Target, the protein-export protein SecB from Neorickettsia sennetsu: MPDKDEITHDAQSENEESLPLARPEGQFMKSIALDTPNSPEVFSIMKNPPEVDVQCNIDSRAIDERNGVYEVVLDLKTEARIKDKDSPDETRVAFVCKLKYCGVFTIKNLTQEQLRQTLLVEAPTLLFPFARRIIATATTDAGFPPLMLAPINFAQKYAESQRD

Starting design, a 72-residue minibinder: SREQTLADLDELERLHKEMPKGLSPEDAMRFLDLDARFQLRAFEAGLGGPGVDDSDPEQFEAAVARMRAYLA

In silico complex, binder last:
């Protein structure tokens, strides 16, 4: 794994303007919406952990192409449903949480493929644990046990998308 | 700091081992905080790659090993 050598040695011996760079400038929540349409009644029928569905989309755009500034948005929709014991074919929504979580990055001197991997793999990998923490807090404040989203392997998802 | 990152890694590993047994709400929130700090430090160090996957212990162990090697 040559990553240490690339960062340290290249910076000392070359024109810093030409060196590969991927620097996080900041991160922030763009939007959050949490709905609990069946509260408080759902609390009395909650016998088992809810079934959770997660949809994850990644959007990116150049904010300033000349200076290599990009925005990456992690768009997460989480829906939790509770199965009614008395009517096993029926479910009730416990909550729906929609979150758009954003990072801003300065990215320079990368190939097109490296840029794509940074925007679709490394940046979402960084952003996800912060987004997951926000969702856990929101679901706790909504009266549920904290929802800990399963990790997403963005490298694997990217690789799979290239094979289709 | 380097010492703080190593201490955070020790605690992150401990909580990850306990995760299949179920974490208390307090420990779950602590794990999420430590994981977020770890990912930021990994990104800043240029150690990119897959995120921590608690359903795939090999990916978790590899990610932690990369950070420990970097700090050595």
């Amino acid at each position: 794994m040559p990553d240490k050598d690339e960062i340290t040695h290249d910076a000392q011996s070359e024109n810093e303007e030409s060196l590969p760079l991927a620097r996080p400038e900041g991160q922030f929540m763009k939007s959050i919406a949490l709905d609990t349409p069946n509260s408080p009644e759902v609390f009395s029928i909650m016998k088992n952990p809810p079934e959770v569905d997660v949809q994850c989309n990644i959007d990116s755009r150049a904010i300033d192409e000349r200076n290599g500034v990009y925005e990456v948005v992690l768009d997460l929709k989480t829906e939790a449903r509770i199965k009614d014991k008395d009517s096993p074919d029926e479910t009730r929504v416990a909550f729906v949480c929609k979150l758009k979580y954003c990072g801003v990055f300065t990215i320079k001197n990368l190939t097109q493929e490296q840029l794509r991997q940074t925007l679709l793999v490394e940046a979402p990998t960084l952003l996800f644990p912060f987004a997951r923490r926000i969702i856990a807090t929101a679901t706790t404040d909504a009266g549920f046990p904290p929802l800990m989203l399963a990790p997403i392997n963005f490298a694997q998802k990217y690789a799979e998308s290239q094979r289709d | 700091s380097r010492e703080q990152t190593l201490a955070d890694l020790d605690e992150l590993e401990r909580l990850h081992k306990e995760m299949p047994k179920g974490l208390s709400p307090e420990d779950a929130m602590r794990f999420l905080d430590l994981d977020a700090r770890f990912q930021l430090r990994a990104f800043e160090a240029g150690l990119g790659g897959p995120g921590v996957d608690d359903s795939d212990p090999e990916q978790f162990e590899a990610a932690v090993a990369r950070m420990r090697a970097y700090l050595a």

The site centred on a helical stretch of SecB where nonpolar Leu126, Pro129, Phe130 and Ala136 lay alongside charged Glu122, Arg132 and Arg133. Target Pro24, on a strand, and Pro146, Met148 and Pro151, in a loop, extended this surface. The binder met it mainly through helix 2.

All structures and binding effects described here were computed, and none was measured. Each variant was made from the template, the best design up to that point, and substitutions were always in the binder.

## Variant 1

Glutamine went in place of Leu32 and leucine in place of Ala36, both in helix 2. Leu32 had rested against target Arg132, Arg133 and Met148, and Ala36 against target Pro129 and Phe130. The predicted effect on affinity was strongly detrimental, and the starting design remained the template. No reliable bound arrangement emerged. Polarity at 32, crowding at 36 or both may have spoiled the fit.

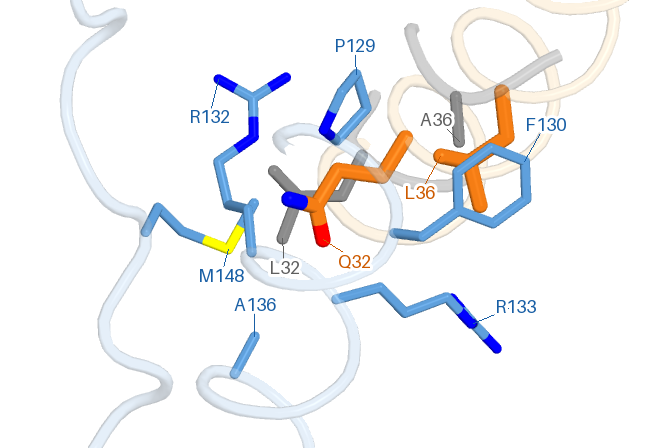
Glutamine in place of Leu32 and leucine in place of Ala36, with old side chains gray, new ones orange and target residues, including Phe130 and Met148, blue. Throughout, dashed lines are the polar contacts of just the one model drawn; the discussion ignores those that don't recur across predictions.

## Variant 2

Isoleucine went in place of Met19, a helix 1 residue touching target Met148, and tryptophan in place of Asp35, a helix 2 residue salt-bridged to target Arg132. The pair was predicted to leave the interaction essentially alone and was not kept. Trp35 met target Pro129 and binder Pro50 reached target Thr125, perhaps offsetting the lost salt bridge and the packing lost at binder positions 19, 43 and 54.

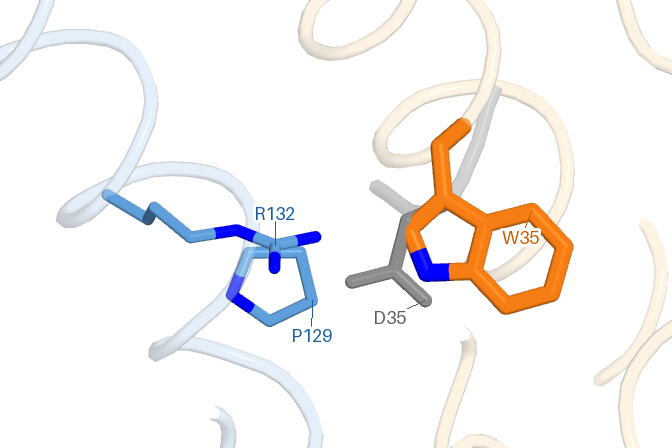
Tryptophan in place of Asp35, with target Pro129 and Arg132.

## Variant 3

The loop after helix 2 received tyrosine in place of Gly48, which had no lasting target contact, and alanine in place of Gly51, which grazed target Thr125. Incorporating both was not expected to alter affinity, so the template stood. Tyr48 leaned on target Glu122 while Ala51 held no contact, an exchange apparently worth little.

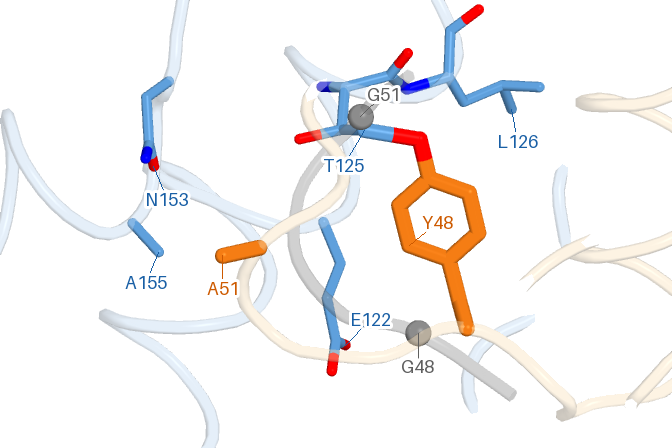
Tyrosine in place of Gly48 and alanine in place of Gly51, with target Glu122 and Thr125.

## Variant 4

Helix 2 took glycine in place of Ala36, which sat on target Pro129 and Phe130, and phenylalanine in place of Glu44, which brushed target Pro24. Carrying these, the binder was predicted to bind far worse than the template, and both were dropped. Its placement was uncertain. Glycine removes a packing methyl group and loosens helices, a plausible cause, though Phe44 may have contributed.

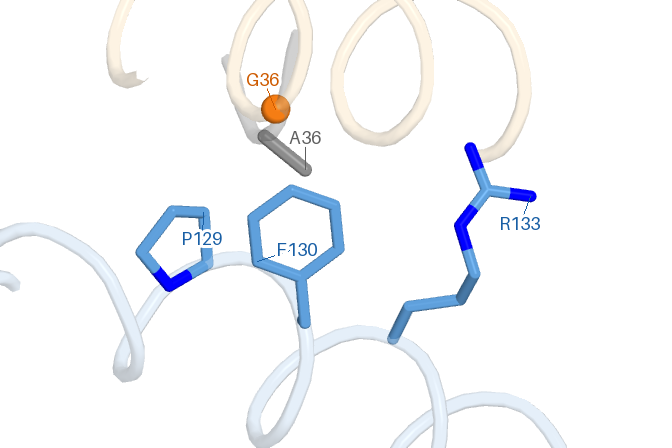
Glycine in place of Ala36, with target Pro129 and Phe130.

## Variant 5

Tyrosine went in place of Asp33, the helix 2 partner of target Arg133, and asparagine in place of both Leu47 and Gly48, loop residues without stable target contacts. These substitutions decreased predicted affinity and were discarded. The complex could not be modelled with confidence, so the loss of Asp33's salt bridge was only a possible explanation.

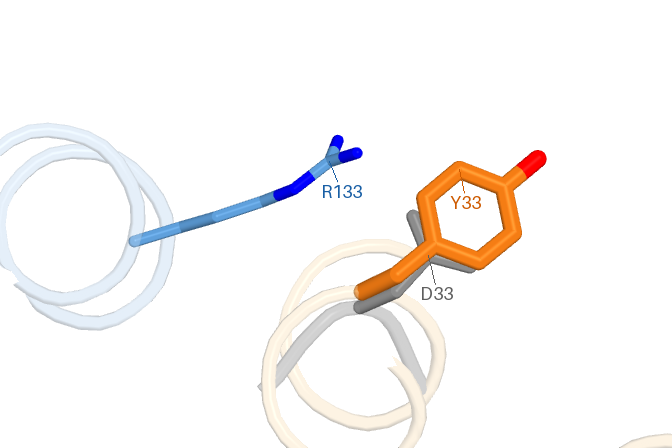
Tyrosine in place of Asp33, with target Arg133.

## Variant 6

Glutamate went in place of both Leu32, which lay against target Arg132, Arg133 and Met148, and Asp35, which paired with that same Arg132. In the prediction this seemed to hurt badly, and the template was retained. No dependable binding mode appeared. Putting a charge where leucine had packed was the likelier problem, since position 35 merely gained a longer acid.

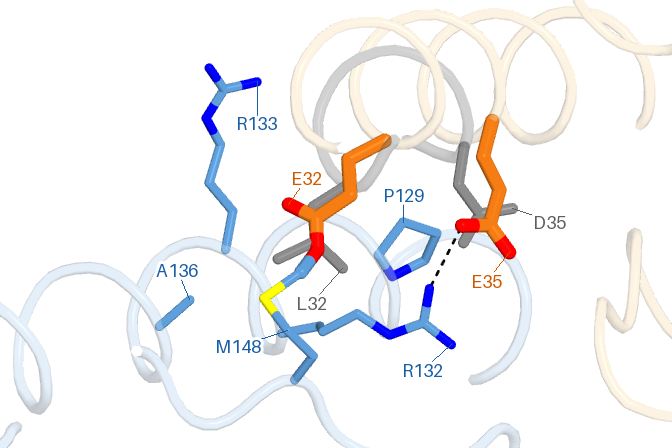
Glutamate in place of Leu32 and Asp35, with target Arg132, Arg133 and Met148.

## Variant 7

Aspartate went in place of Leu47 in the loop, and arginine in place of Ala69 in helix 3. Neither original residue consistently touched SecB. No effect on affinity was expected, and neither substitution was kept. The new residues also made no lasting contact, which probably explained why their charges were tolerated.

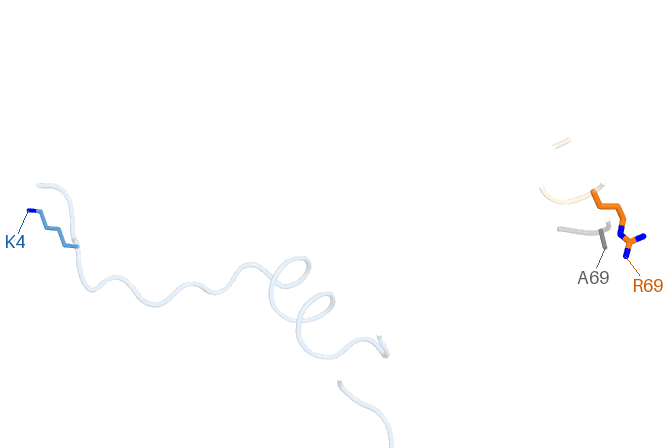
Arginine in place of Ala69, with target Lys4.

## Variant 8

Glutamate went in place of Asp35, the partner of target Arg132, and proline in place of Ala36, which touched target Pro129 and Phe130. The pair strengthened the predicted interaction, and this variant became the template.

Glu35 kept the salt bridge and added packing against target Pro129. Pro36 retained alanine's contacts, and binder Met29 gained target Pro146. Proline often disrupts helices, but its compact ring may have suited this nonpolar patch. Glutamate's extra reach could equally have mattered.

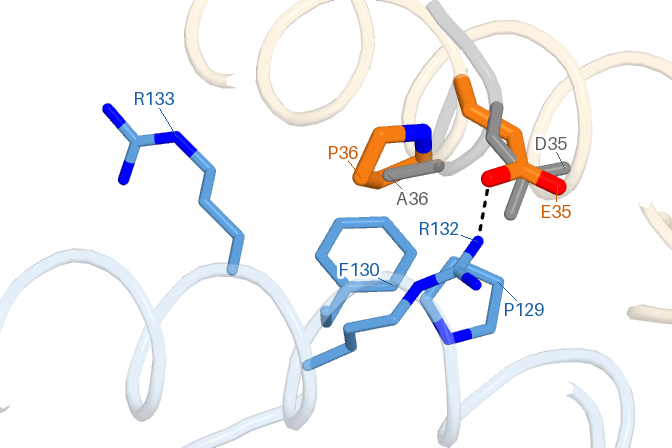
Glutamate in place of Asp35 and proline in place of Ala36, with target Pro129, Phe130 and Arg132.

## Variant 9

Alanine returned in place of Pro36, which sat on target Pro129 and Phe130, and leucine went in place of Asp54, a loop residue against target Pro151. Incorporating them was predicted to reduce affinity sharply, so the template stayed. The binder found no convincing position. Alanine had been compatible with the starting complex, so the loss of proline alone might not account for this.

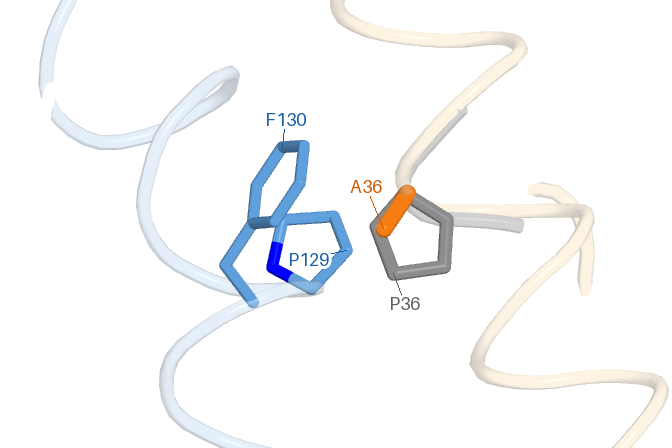
Alanine in place of Pro36, with target Pro129 and Phe130.

## Variant 10

Serine went in place of Leu40, which reached from helix 2 to target Pro24, Leu126 and Phe130. Phenylalanine went in place of Val52, a loop residue nestled among target Phe128, Pro129, Pro151 and Ile152. This binder was predicted to bind worse than the template and was set aside.

Ser40 only skimmed target Leu126 and Phe130, Phe52 held none of valine's contacts, and binder Glu44 lost target Pro24. Serine was probably too small and polar, and phenylalanine perhaps too bulky.

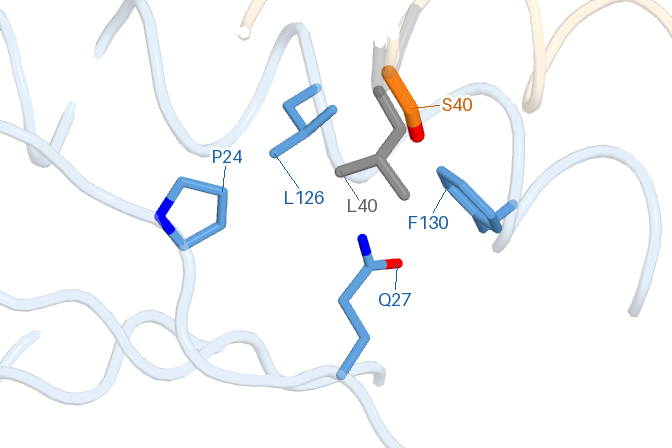
Serine in place of Leu40, with target Pro24, Leu126 and Phe130.

## Variant 11

Helix 2 received threonine in place of Met29, which touched target Ala136 and Pro146, and tyrosine in place of Pro36, which touched target Pro129 and Phe130. The substitutions greatly decreased computed affinity and were dropped. With no trustworthy complex, the cause remained open: tyrosine may have overfilled a tight space, and threonine lacked methionine's reach.

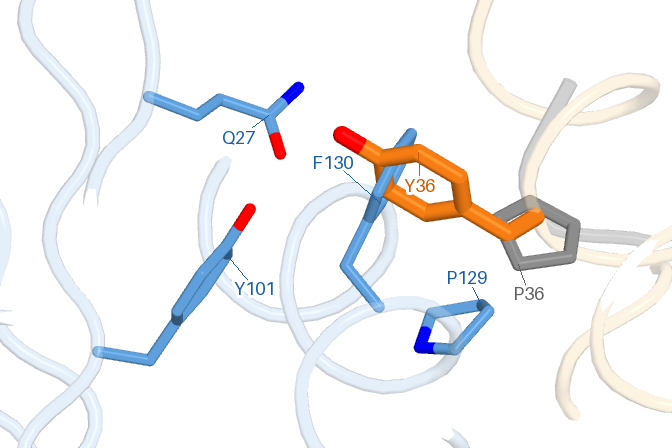
Tyrosine in place of Pro36, laid onto the template's pose, with target Pro129 and Phe130.

## Variant 12

Tyrosine went in place of Met29, methionine in place of Phe43 and glutamine in place of Asp54. Met29 had contacted target Ala136 and Pro146, and Asp54 target Pro151. Phe43, late in helix 2, had sat among target Pro24, Phe105, Glu122 and Leu126. The combination seemed to hurt predicted binding severely and was not adopted. No clear binding mode survived. Losing the ring at 43 was one candidate cause, inseparable from the others.

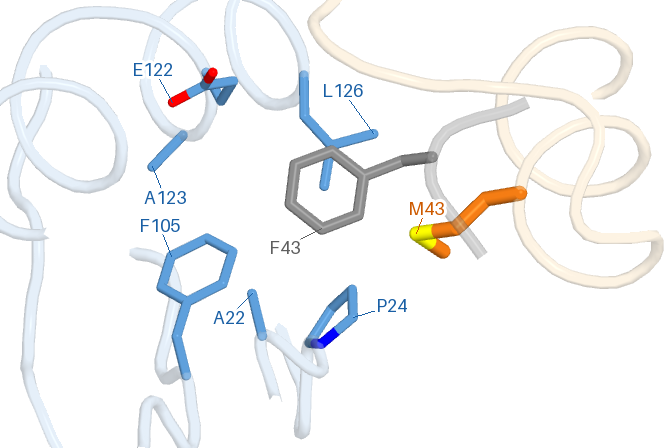
Methionine in place of Phe43, with target Pro24, Phe105 and Leu126.

## Variant 13

Valine went in place of Ala28 in helix 2, and asparagine in place of Ala63 in helix 3. Neither alanine had a persistent target contact. The predicted effect on affinity was beneficial, and both substitutions entered the template.

Val28 reached target Pro146 and Met148, and binder Met29 added target Thr137. Since Asn63 made no regular contact, the added nonpolar packing at 28 was the more plausible source, although it was not tested alone.

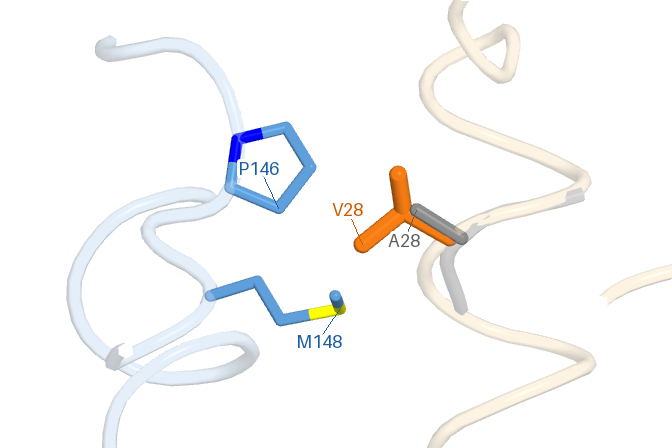
Valine in place of Ala28, with target Pro146 and Met148.

## Variant 14

Glutamate went in place of Asp33, aspartate in place of Pro36 and isoleucine in place of Pro50. Asp33 had paired with target Arg133, Pro36 had covered target Pro129 and Phe130, and Pro50, in the loop, had grazed target Thr125. The set weakened the modelled interaction greatly and was discarded.

Asp36 took over the salt bridge to target Arg133, which Glu33 now hardly reached, but lost target Pro129. Ile50 held no contact, and binder Leu40 and Phe43 each lost packing. The relocated charge pair apparently could not compensate for a poorer nonpolar fit.

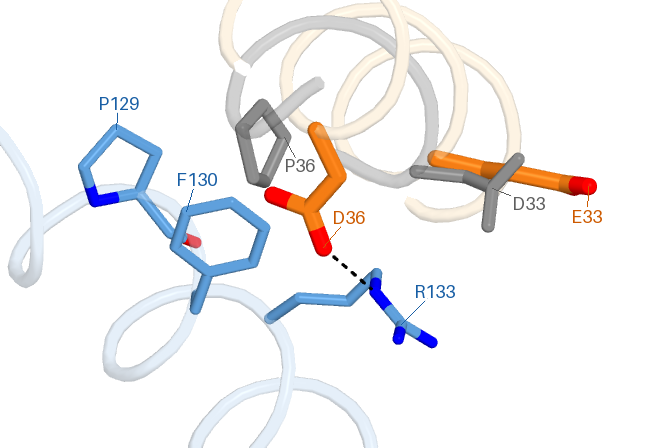
Aspartate in place of Pro36 and glutamate in place of Asp33, with target Phe130 and Arg133.

## Variant 15

Glutamate went in place of Met29, which lay on target Ala136, Thr137 and Pro146, and tryptophan in place of Leu32, which met target Arg132, Arg133 and Met148. Incorporating them was expected to reduce affinity steeply, and the template stood. The binder could not be placed reliably. Charge on a largely nonpolar patch at 29 or excess bulk at 32 could explain this.

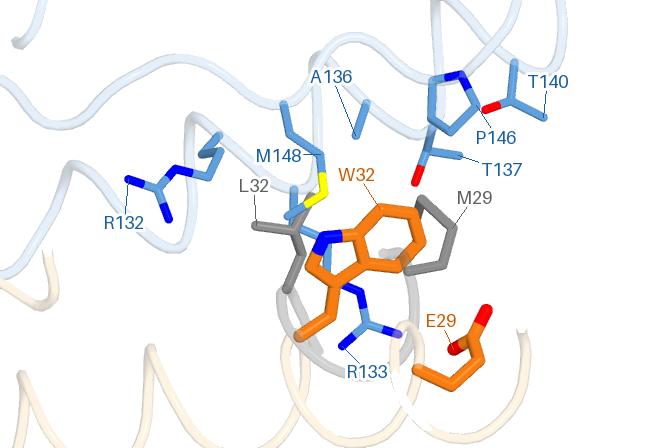
Glutamate in place of Met29 and tryptophan in place of Leu32, with target Arg133, Ala136 and Met148.

## Variant 16

Aspartate went in place of Glu35, lysine in place of Phe43 and asparagine in place of Asp54. In this template both original acids paired with target Arg132, while Phe43 touched target Pro24, Phe105, Glu122 and Leu126. Carrying these substitutions, the binder was predicted to bind far worse, and none was kept. Its position was unresolved. Lysine may have suited the ring's niche poorly, and asparagine removed a charge that had complemented the arginine.

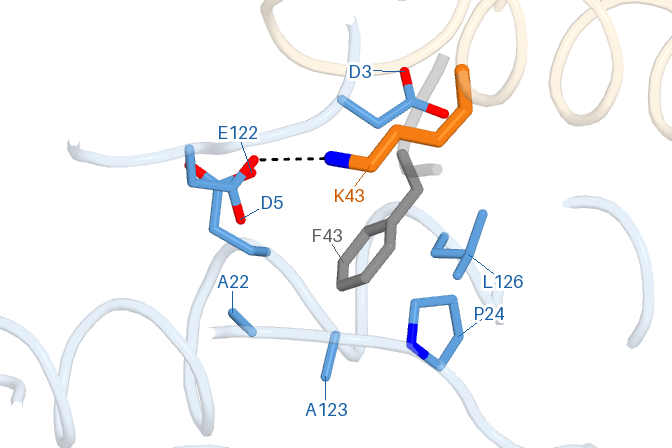
Lysine in place of Phe43, with target Pro24, Glu122 and Leu126.

## Variant 17

Tyrosine went in place of both Phe43 and Glu44, and tryptophan in place of Asp54. Phe43 had contacted target Pro24, Phe105, Glu122 and Leu126, Glu44 target Pro24, and Asp54 target Arg132. Together the substitutions increased predicted affinity, giving a new template.

The binder shifted on SecB. Tyr43 hydrogen-bonded to the backbone of target Ala22, and Tyr44 to that of target Pro24, with both rings against that proline. Trp54 had no lasting contact, but binder Asp53 and Ser55 reached target Thr125 and Phe128, respectively. These gains probably outweighed the losses, which included Asp54's salt bridge, Val28's contact with target Met148 and Leu40's with target Leu126.

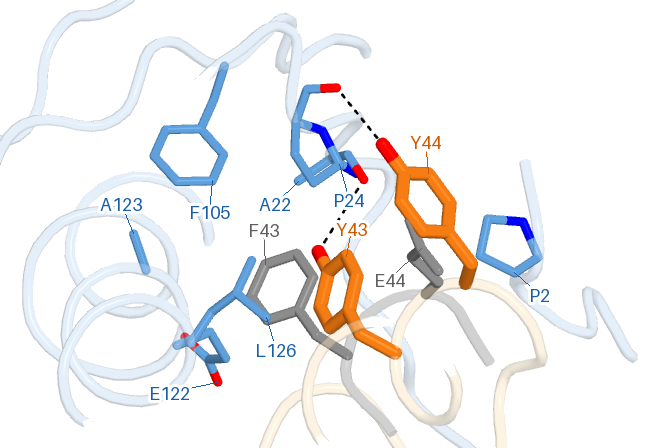
Tyrosine in place of Phe43 and Glu44, with target Ala22, Pro24 and Leu126.

## Variant 18

Glutamate went in place of Leu32, still against target Arg132, Arg133 and Met148, and tyrosine in place of Pro50, now against target Glu122. The pair seemed to hurt computed binding heavily and was dropped. No credible complex formed. As in variant 6, nearby arginines apparently did not make an acid a substitute for leucine, although Tyr50 could also have contributed.

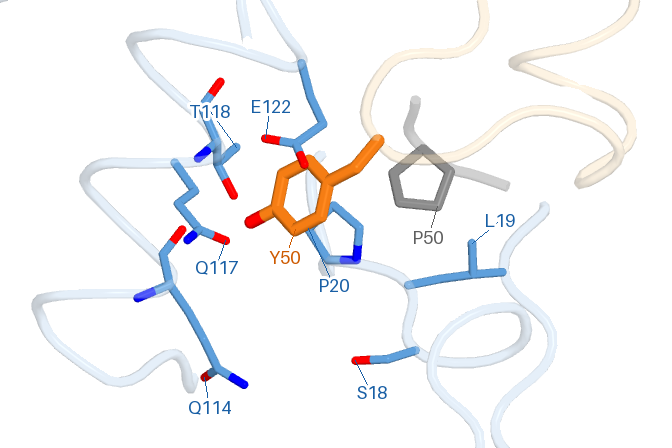
Tyrosine in place of Pro50, laid onto the template's pose, with target Thr118 and Glu122.

## Variant 19

Aspartate went in place of Glu35, phenylalanine in place of Tyr43 and glutamate in place of Tyr44. Glu35 had engaged target Pro129 and Arg132, and the tyrosines the backbone of target Ala22 and Pro24. The predicted effect on affinity was strongly detrimental, and the template was retained.

The binder shifted again. Asp35 kept the salt bridge but lost target Pro129, both backbone hydrogen bonds vanished, and binder Gln39, Asp53 and Ser55 lost contacts. Earlier packing by binder Val28, Leu40 and Phe43 returned but evidently did not compensate. Trp54 was still present, suggesting that it alone had not produced variant 17's gain.

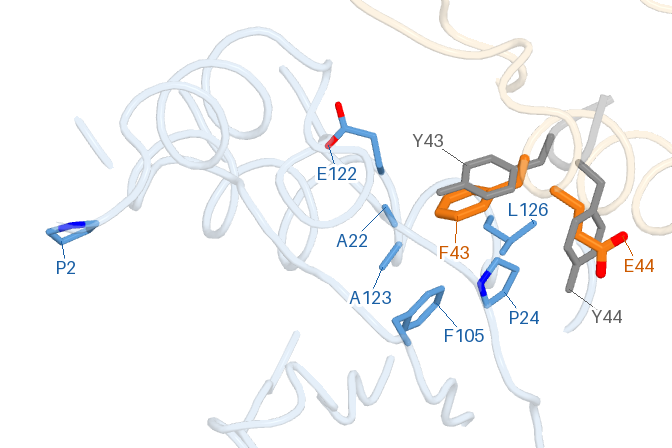
Phenylalanine in place of Tyr43 and glutamate in place of Tyr44, with target Ala22 and Pro24.

## The resulting design

Variant 17 was the best overall, predicted to bind far better than the starting design. It carried Glu35 and Pro36 from variant 8, Val28 and Asn63 from variant 13, and its own Tyr43, Tyr44 and Trp54.

Final sequence: SREQTLADLDELERLHKEMPKGLSPEDVMRFLDLEPRFQLRAYYAGLGGPGVDWSDPEQFEANVARMRAYLA

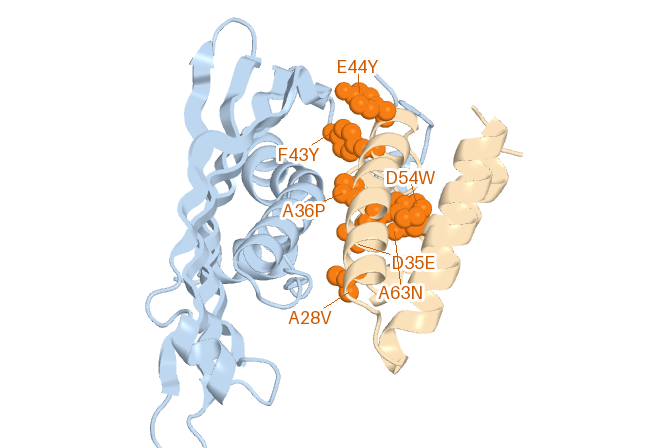
The whole final complex, with SecB pale blue, the binder pale orange and side chains that differ from the start as orange spheres.

## What SecB wanted from a binder

The predictions favored a closely fitted, mostly nonpolar face on helix 2. That meant valine at 28 and methionine at 29 beside target Pro146, leucine at 32 against target Arg132, Arg133 and Met148, and compact proline at 36 and leucine at 40 on target Phe130. They also favored glutamate at 35, paired with target Arg132, and tyrosines at 43 and 44, combining ring packing with hydrogen bonds to the target strand.

They disfavored variants with polar or oversized residues at 29 or 32, glycine, aspartate or bulky residues at 36, serine at 40, or no aromatic ring at 43. Substitutions at 47, 48, 51 and 69 offered no predicted gain. Because substitutions always came in groups, these preferences were best supported as combinations.